We start with a nanobody that, as modelled, sits against the N-terminal region of a DUF5655 domain-containing protein from Agathobaculum, using all three of its CDR loops and part of its framework.

Here is the target: MPDFTNIDAMQFFDCRPRELALYQDFERKVCAACPDTHIRVQKTQITFANRHGFAFVSLPRRKVQQPTIVVSFGLSYRVDSPRIWVATEPYPNRWTHHMLVSDETQLDDELMGWIKEAAAFAAAK

And here is the starting design: DVQLVESGGGLVQAGGSLRLSCAASGFTFSKSAMYWGRQAPGKGREWVSGINWDGSDIAYASSVKGRFTISRDNAKNTLYLQMNNLKPEDTALYYCARFGDGPRRRLYWGQGTQVTVSS

Structure prediction before any mutation:
Amino acid sequence: MPDFTNIDAMQFFDCRPRELALYQDFERKVCAACPDTHIRVQKTQITFANRHGFAFVSLPRRKVQQPTIVVSFGLSYRVDSPRIWVATEPYPNRWTHHMLVSDETQLDDELMGWIKEAAAFAAAK
Amino acid sequence: DVQLVESGGGLVQAGGSLRLSCAASGFTFSKSAMYWGRQAPGKGREWVSGINWDGSDIAYASSVKGRFTISRDNAKNTLYLQMNNLKPEDTALYYCARFGDGPRRRLYWGQGTQVTVSS
């Protein structure tokens, strides 16, 4: 049997090749930026973790006009950026941010900066 | 039984082109997303391209985007990969693949077809 390192992710995105391509670019960049990352594919999300989950990928709950993934990450503060679709504060000084990604150019250094901060925040817990 | 048979590989000079075919049987091809993958010597298998059942959604790995074109002919139960401007790093065994039906969605792929690009 060939050894696909992300067969579970391929299954998560079956019939959604554009979303899979976006996810794989995101995964590659997160693993390069945050080398201690463990990935867990769950029913409705894919979790990136070190000591704790710091970033997540899911699919939009409603049908959208173009292939899109939802990238989520946790910080101790709220990011003030139009790129953040929704931000919630489930606990004091713990902000979960949600970002819609429909194009690979959105997986840029700014996003990776936020992901690296999220990983550092999760590792310090 | 699901059967996927790749063909069209061969030896080609850098900058050349090849067209791969994948003949499918044993499942309803027109209702299945299809994928191309490849495995270079000494490396793991990587995803190359995918296409939805009706061709409405197509994606490529960044390393081949703009050079490779995936397509399908649902009337002939055949998947294609047009490979242009080939490079030595494209040398690999190429596989087509699909996920099976049911709760344990097994990944099926063929024996593969060898593509060798000389400089």
């Amino acid at each position: 049997m060939p050894d696909f390192t992300n067969i579970d992710a391929m299954q998560f995105f079956d019939c959604r090749p554009r979303e899979l391509a976006l996810y794989q670019d995101f995964e590659r960049k997160v693993c390069a930026a945050c080398p201690d990352t463990h990935i867990r594919v769950q029913k409705t999300q894919i979790t990136f973790a070190n000591r704790h989950g710091f970033a997540f990928v899911s699919l939009p709950r409603r049908k959208v006009q173009q292939p899109t993934i939802v990238v989520s990450f946790g910080l101790s503060y709220r990011v003030d950026s139009p790129r953040i679709w929704v931000a919630t504060e489930p606990y004091p000084n713990r902000w979960t941010h949600h970002m819609l990604v429909s194009d690979e150019t959105q997986l840029d250094d700014e996003l990776m900066g936020w992901i690296k901060e999220a990983a550092a925040f999760a590792a310090a817990k | 039984d699901v059967q996927l048979v790749e063909s069209g590989g061969g030896l080609v000079q850098a900058g050349g082109s090849l067209r791969l075919s994948c003949a499918a049987s044993g499942f309803t091809f027109s209702k299945s997303a299809m994928y191309w993958g490849r495995q270079a010597p000494g490396k793991g298998r990587e995803w190359v391209s995918g296409i939805n059942w009706d061709g409405s959604d197509i994606a490529y790995a960044s390393s081949v985007k703009g050079r490779f074109t995936i397509s399908r002919d649902n009337a002939k139960n055949t998947l294609y990969l047009q490979m242009n401007n080939l490079k030595p790093e494209d040398t690999a065994l190429y596989y087509c693949a699909r996920f099976g039906d049911g709760p344990r969605r097994r990944l099926y792929w063929g024996q593969g077809t060898q593509v060798t690009v000389s400089s």

Every structure and effect we discuss comes from computational prediction, and none has been confirmed by experiment. Residues are numbered sequentially along each chain, without an antibody numbering scheme.

In the middle of the site, the target's D14 takes a hydrogen bond from the binder's Y35 and a salt bridge from its R105, while the binder's A33, N52 and W53 gather around target C15. On one side, CDR2 meets the start of a target helix at P17 and R18, and the framework's W47 lies farther along that helix. On the other, F99 and L107 of CDR3 cover the target's hydrophobic F4, I7 and M10. This design is our first baseline, meaning the best design so far, from which each trial is made.

Trial 1 pairs Y35R in CDR1 with R105V in CDR3, and predicted binding is much weaker. Both original side chains engage target D14, and Y35 also hydrogen-bonds to the backbone of target C15. The variant has no reliable pose, so we cannot divide the blame between the changes.

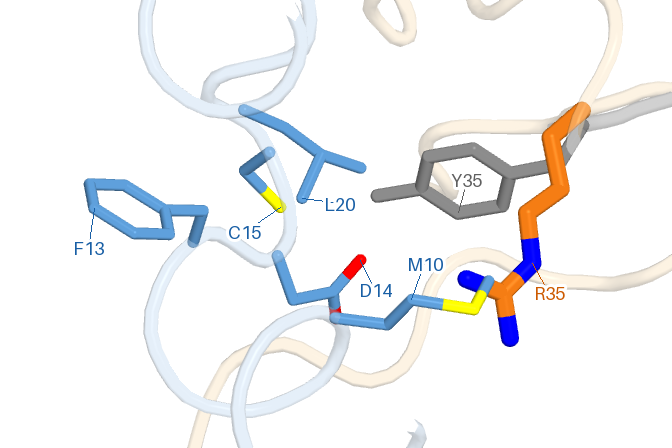
Y35R is laid onto the baseline pose, with the old side chain gray, the new one orange, and target residues M10, F13, D14, C15 and L20 blue. Dashes in these pictures mark polar contacts in a single prediction; only those that persist from model to model count as bonds in the text.

Trial 2, R106P in CDR3, is predicted to be neutral. Neither residue keeps in contact with the target, which may be why the swap is tolerated. The neighboring R105 gains a backbone hydrogen bond with target Q11, but the baseline stays as it is.

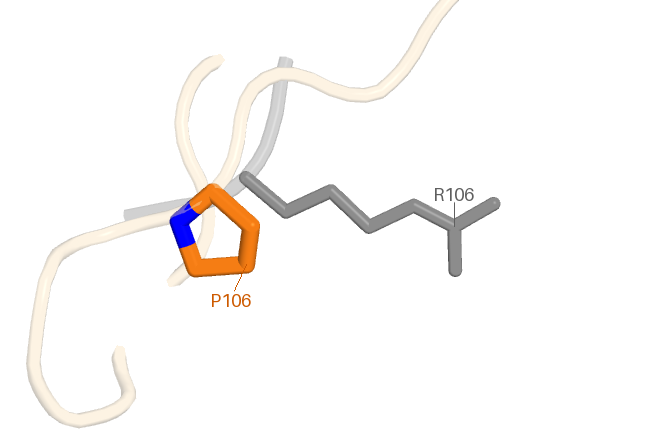
R106P is shown with no target residue close enough to draw.

In trial 3 we have A59L in CDR2, and the predicted effect is strongly negative. The alanine rests against target P17 and R18, whereas the leucine variant cannot be placed with confidence. Both are hydrophobic, so the likely problem is a lack of room against the helix.

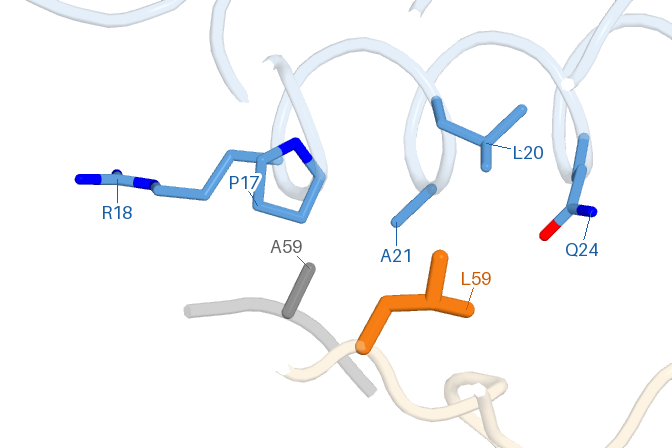
A59L is shown beside target P17, R18, L20, A21 and Q24.

Trial 4 makes N52F, also in CDR2, which is predicted to weaken binding greatly. The asparagine touches target C15, and with phenylalanine no convincing pose emerges. An aromatic ring may be hard to fit where the binder's A33 and W53 already crowd the same cysteine.

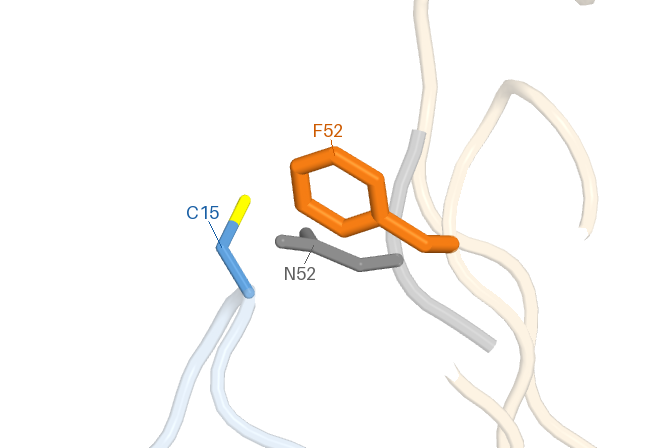
N52F appears next to target C15.

Trial 5 is R105K, and predicted binding is essentially unchanged. Lysine keeps the salt bridge to target D14, although its packing moves from that residue to target Q11. Either positive side chain seems able to serve here, and the baseline keeps its arginine.

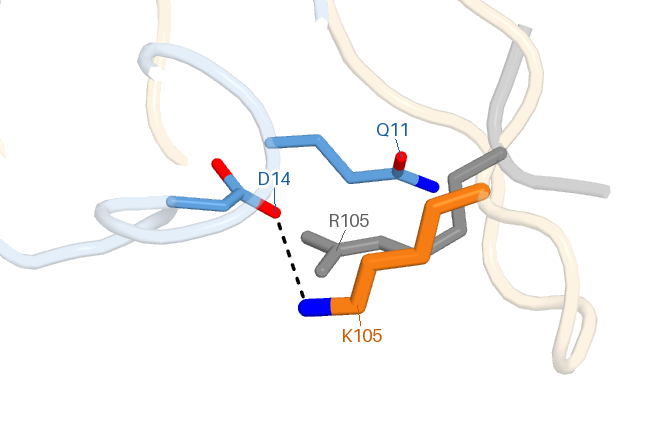
R105K is shown with target Q11 and D14.

For trial 6, L107S in CDR3, the predicted effect is negative. Leucine lies against target F4 and I7, while serine only grazes I7. The binder's W109 picks up a contact with target M10, but that apparently cannot make up for putting a short, polar side chain opposite a greasy surface.

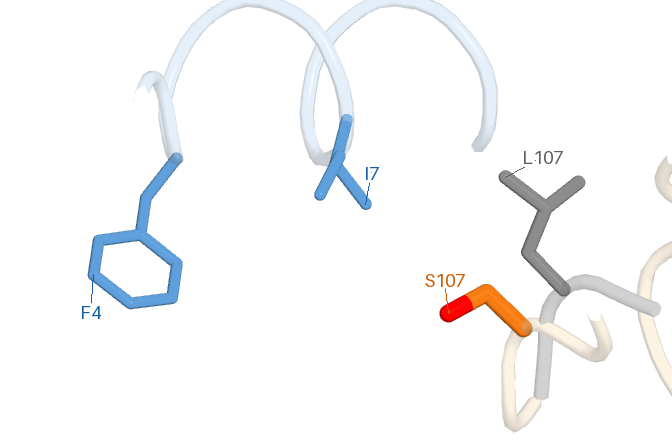
L107S is shown with target F4 and I7.

Trial 7 brings D57Y in CDR2, which is predicted to be highly deleterious. The aspartate sits against target P17 and R18, close to the like charge of target E19. Tyrosine removes the binder's charge there, yet leaves no dependable pose, perhaps because its ring is too large for the end of the helix.

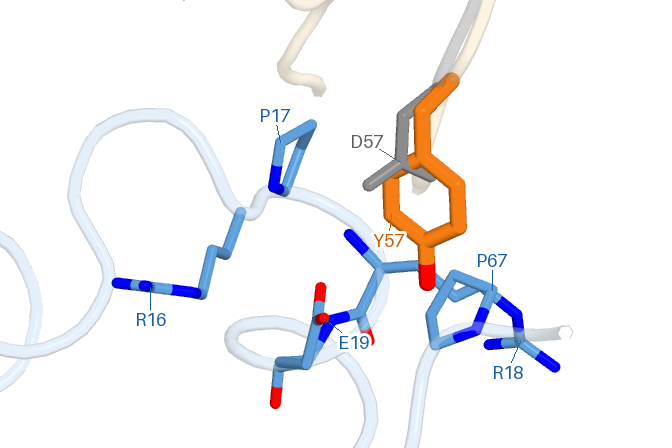
D57Y is laid onto the baseline pose, near target R16, P17, R18, E19 and P67.

With N52S in trial 8, predicted binding is far weaker. Asparagine's contact with target C15 gives way to a complex too uncertain to interpret. Since serine fares badly just as phenylalanine does, excess bulk cannot be the whole story, and this position may need a particular shape.

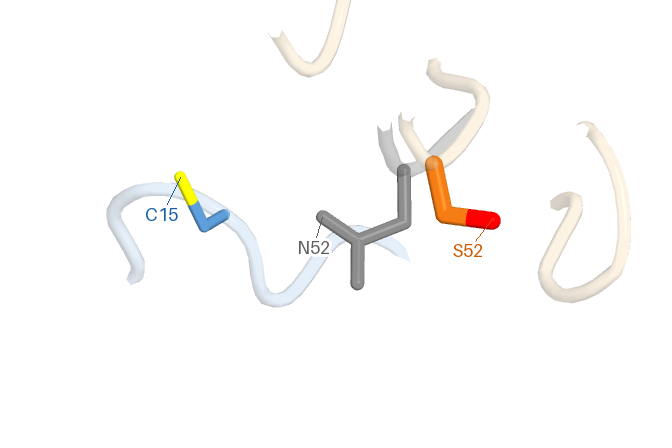
N52S appears next to target C15.

Trial 9 combines D57A and R105L, with a strongly negative predicted effect. One change shortens a side chain that meets target P17 and R18, and the other removes the charge that pairs with target D14. Either could matter, and there is no trustworthy pose to help us decide.

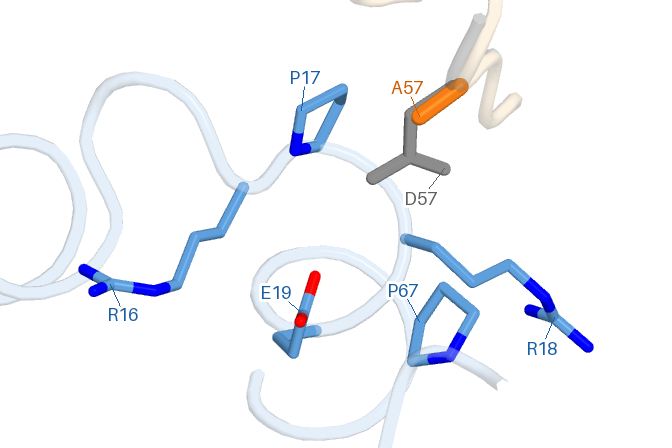
D57A is laid onto the baseline pose, near target R16, P17, R18, E19 and P67.

Trial 10 joins W53Y in CDR2 to L107W, and the pair is predicted to weaken binding. At position 53, tyrosine loses the contact with target C15. At 107, tryptophan meets target M10 in place of F4 and I7. The binder's D57 gains a hydrogen bond to the backbone of target R18, but Y35 loses its bond to target D14, and the binder's F99 and R105 lose packing with target M10 and D14, respectively. The disturbance is widespread, and we cannot assign it to either change alone.

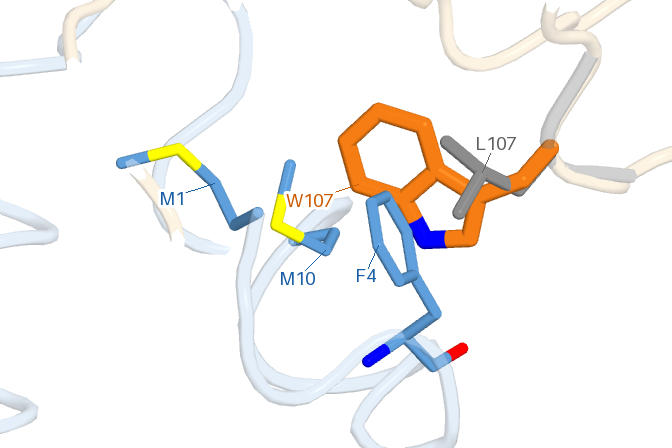
L107W is shown with target M1, F4 and M10, with the old binder laid onto the new pose.

Trial 11, P103E in CDR3, leaves predicted binding about where it was. Neither proline nor glutamate makes a lasting contact with the target, so the new charge seems to have little to act on. The change is not kept.

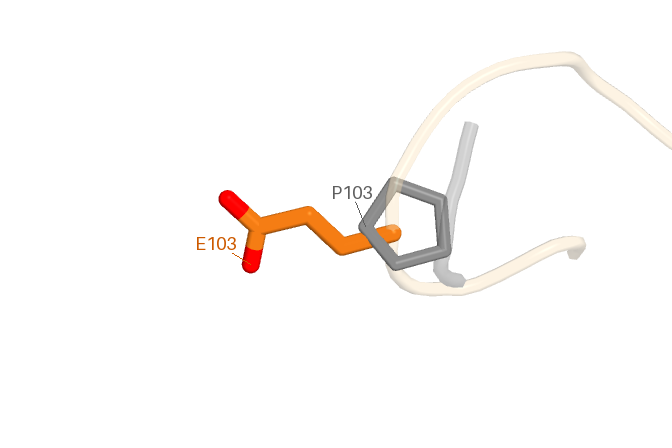
P103E is shown with no target residue near enough to draw.

In trial 12, A33W in CDR1 is predicted to be deleterious. Alanine touches target C15, while tryptophan reaches P17 as well, and the nanobody shifts. It gains contacts with target I7, Q24 and D25, but binder Y35 loses its hydrogen bond to target D14, and binder W53 and D57 come away from target C15 and P17. The larger ring seems to find room at the expense of the existing fit.

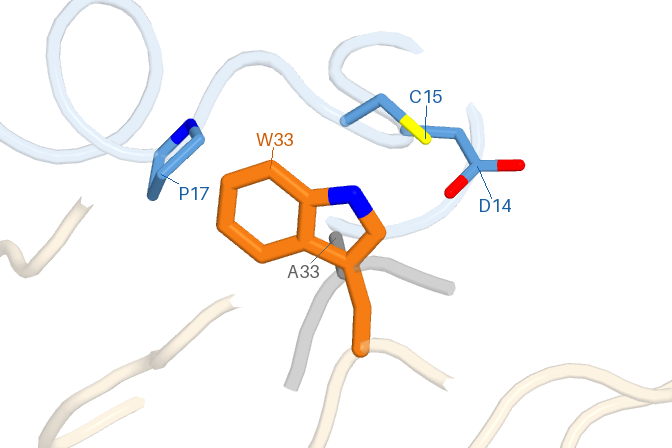
A33W is shown with target D14, C15 and P17.

Trial 13 puts N52S and R106P together, and predicted binding is much weaker. Of the original residues, only N52 steadily touches the target, at C15, and the variant cannot be reliably placed. The single changes point to serine as the likely cause, with proline offering no rescue.

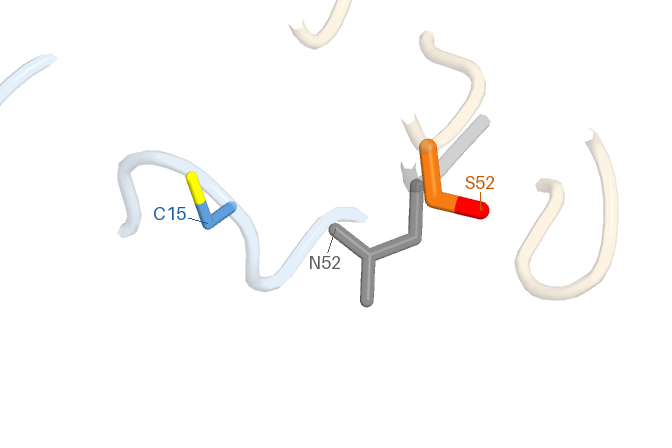
N52S is shown beside target C15.

Trial 14 makes Y35F, and the predicted effect is positive. Removing the hydroxyl gives up the hydrogen bonds to target D14 and the C15 backbone, and the ring now packs against target F4 and M10. Elsewhere, binder S62 gains a hydrogen bond to target D25. A buried hydroxyl must shed water to make its bonds, so hydrophobic packing may be the better bargain here. Y35F enters the baseline.

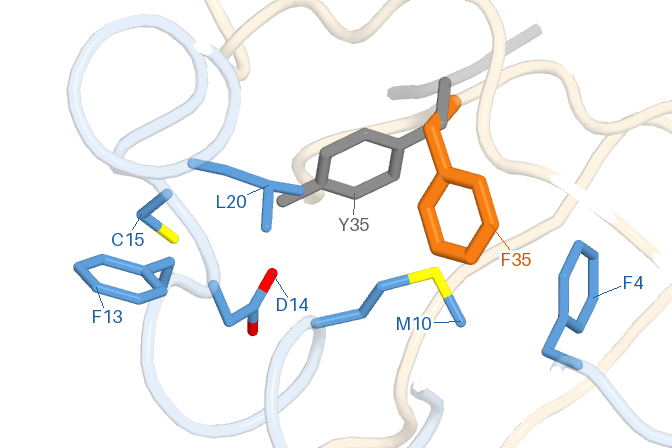
Y35F is shown among target F4, M10, F13, D14, C15 and L20.

On that background, trial 15 makes R105F, which is predicted to weaken binding sharply. Arginine both lies against target D14 and pairs with its charge, whereas the phenylalanine variant has no credible pose. With lysine tolerated, and valine and leucine each part of a badly faring pair, we can infer that positive charge matters here.

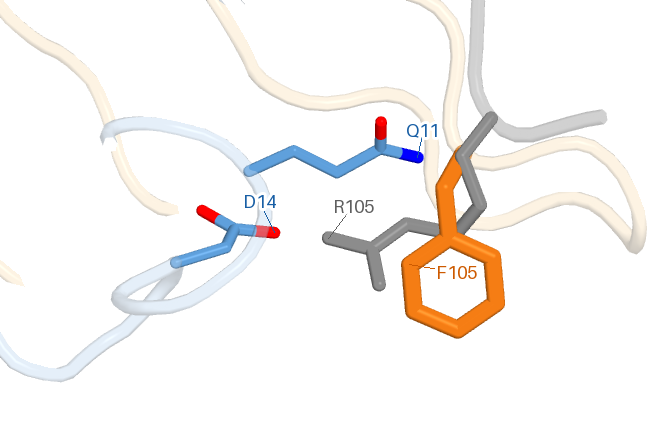
R105F is laid onto the baseline pose, beside target Q11 and D14.

Trial 16 is G50L in CDR2, and its predicted effect is negative. Glycine only brushes target P17, while leucine presses against both C15 and P17, and the binder moves. Its W47 gains contact with target N6 and its F99 with target C15, but W47 leaves target A21 and binder A59 leaves target R18. As at position 33, added bulk appears to displace neighbors that already fit.

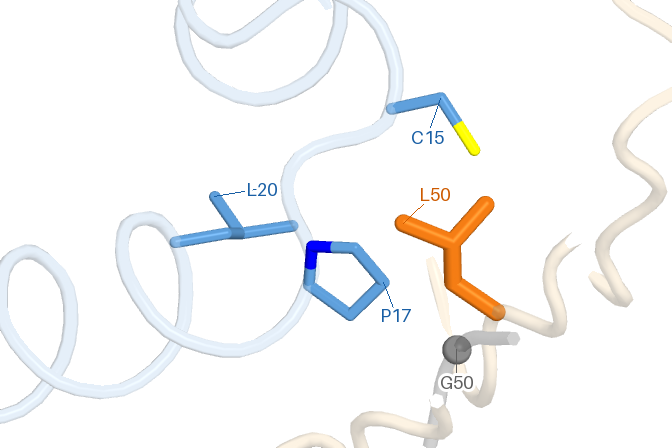
G50L is shown with target C15, P17 and L20.

In trial 17, D57N is predicted to strengthen binding. In the current baseline, the aspartate forms a salt bridge with target R18 but also lies near the negative E19. Asparagine gives up that bridge, packs against target R16 and P17, and hydrogen-bonds to target E19 and the R18 backbone. A neutral amide of similar size plausibly turns repulsion into attraction without tyrosine's bulk. The benefit comes even though binder W47 and S62 lose contacts with target Q24 and D25, and binder K65 comes near the like charge of target R18. D57N is carried forward.

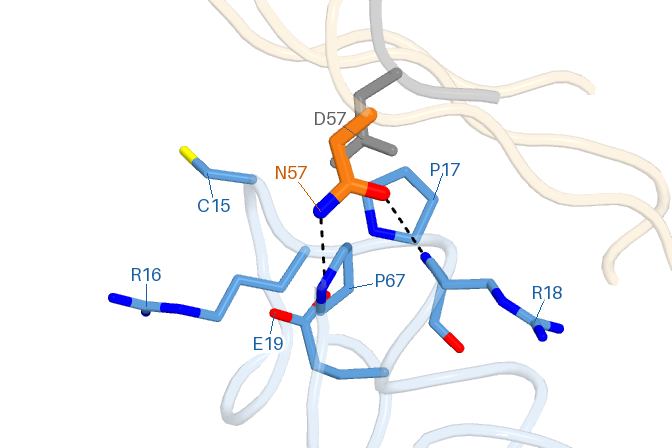
D57N is shown among target C15, R16, P17, R18, E19 and P67.

Trial 18 pairs N52T with I58L in CDR2, and the combination is predicted to be beneficial. In this baseline N52 only skims target C15 and P17, whereas threonine settles against P17. Position 58 stays at the fringe of target P17 and R18 with either side chain. Meanwhile, binder W53 and N57 lose packing with target C15 and R16, respectively. Threonine is compact but has a methyl group that serine lacks, which may suit the proline ring. Still, neither change is tested alone, and the background differs from that of the serine trials. Both changes are kept.

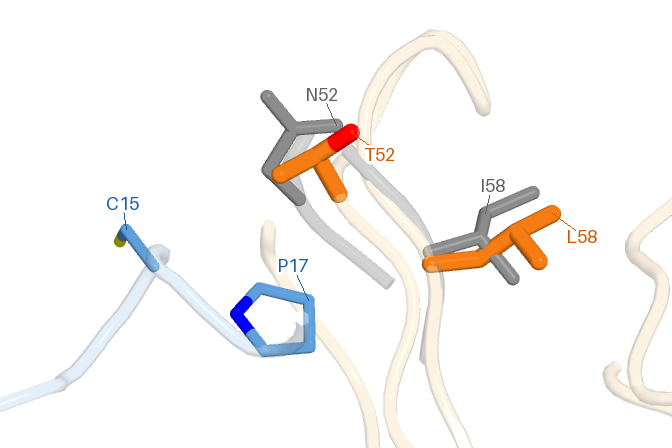
N52T and I58L are shown with target C15 and P17.

The best design overall therefore carries Y35F, N52T, D57N and I58L. Its predicted binding is far stronger than that of the starting design, and its interface is modelled with confidence.

Here is its sequence: DVQLVESGGGLVQAGGSLRLSCAASGFTFSKSAMFWGRQAPGKGREWVSGITWDGSNLAYASSVKGRFTISRDNAKNTLYLQMNNLKPEDTALYYCARFGDGPRRRLYWGQGTQVTVSS

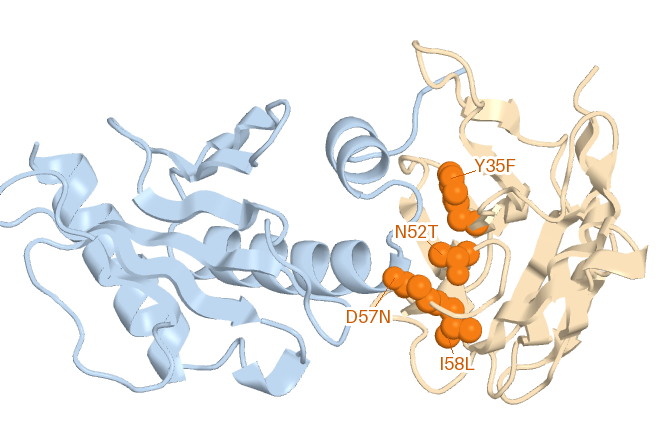
The whole final complex is shown with the target pale blue, the binder pale orange, and the side chains that differ from the start as orange spheres.

So what does this target want from a binder? Over its F4, I7 and M10, the predictions favor hydrophobic side chains, supplied by the binder's F35, F99 and L107, with the framework's W47 extending that cover to target L20 and A21. Opposite target D14, they favor arginine or lysine at binder position 105. Where the target's helix begins, at P17 to E19, they favor compact binder residues: a neutral, hydrogen-bonding asparagine at 57, alanine at 59, and threonine at 52, at least alongside leucine at 58. The framework also reaches the target's N-terminus through R45 and Y95, and target E104 through K65, though these binder residues, like W47 and F99, are never varied.

The predictions argue against adding bulk at binder positions 33, 50, 52, 57 and 59, against serine at 52 or 107, and against losing the charge at 105. The changes tried at 103 and 106, away from the contact surface, make little difference. On this surface, they favor modest adjustments of polarity and shape that keep each side chain close to its original size.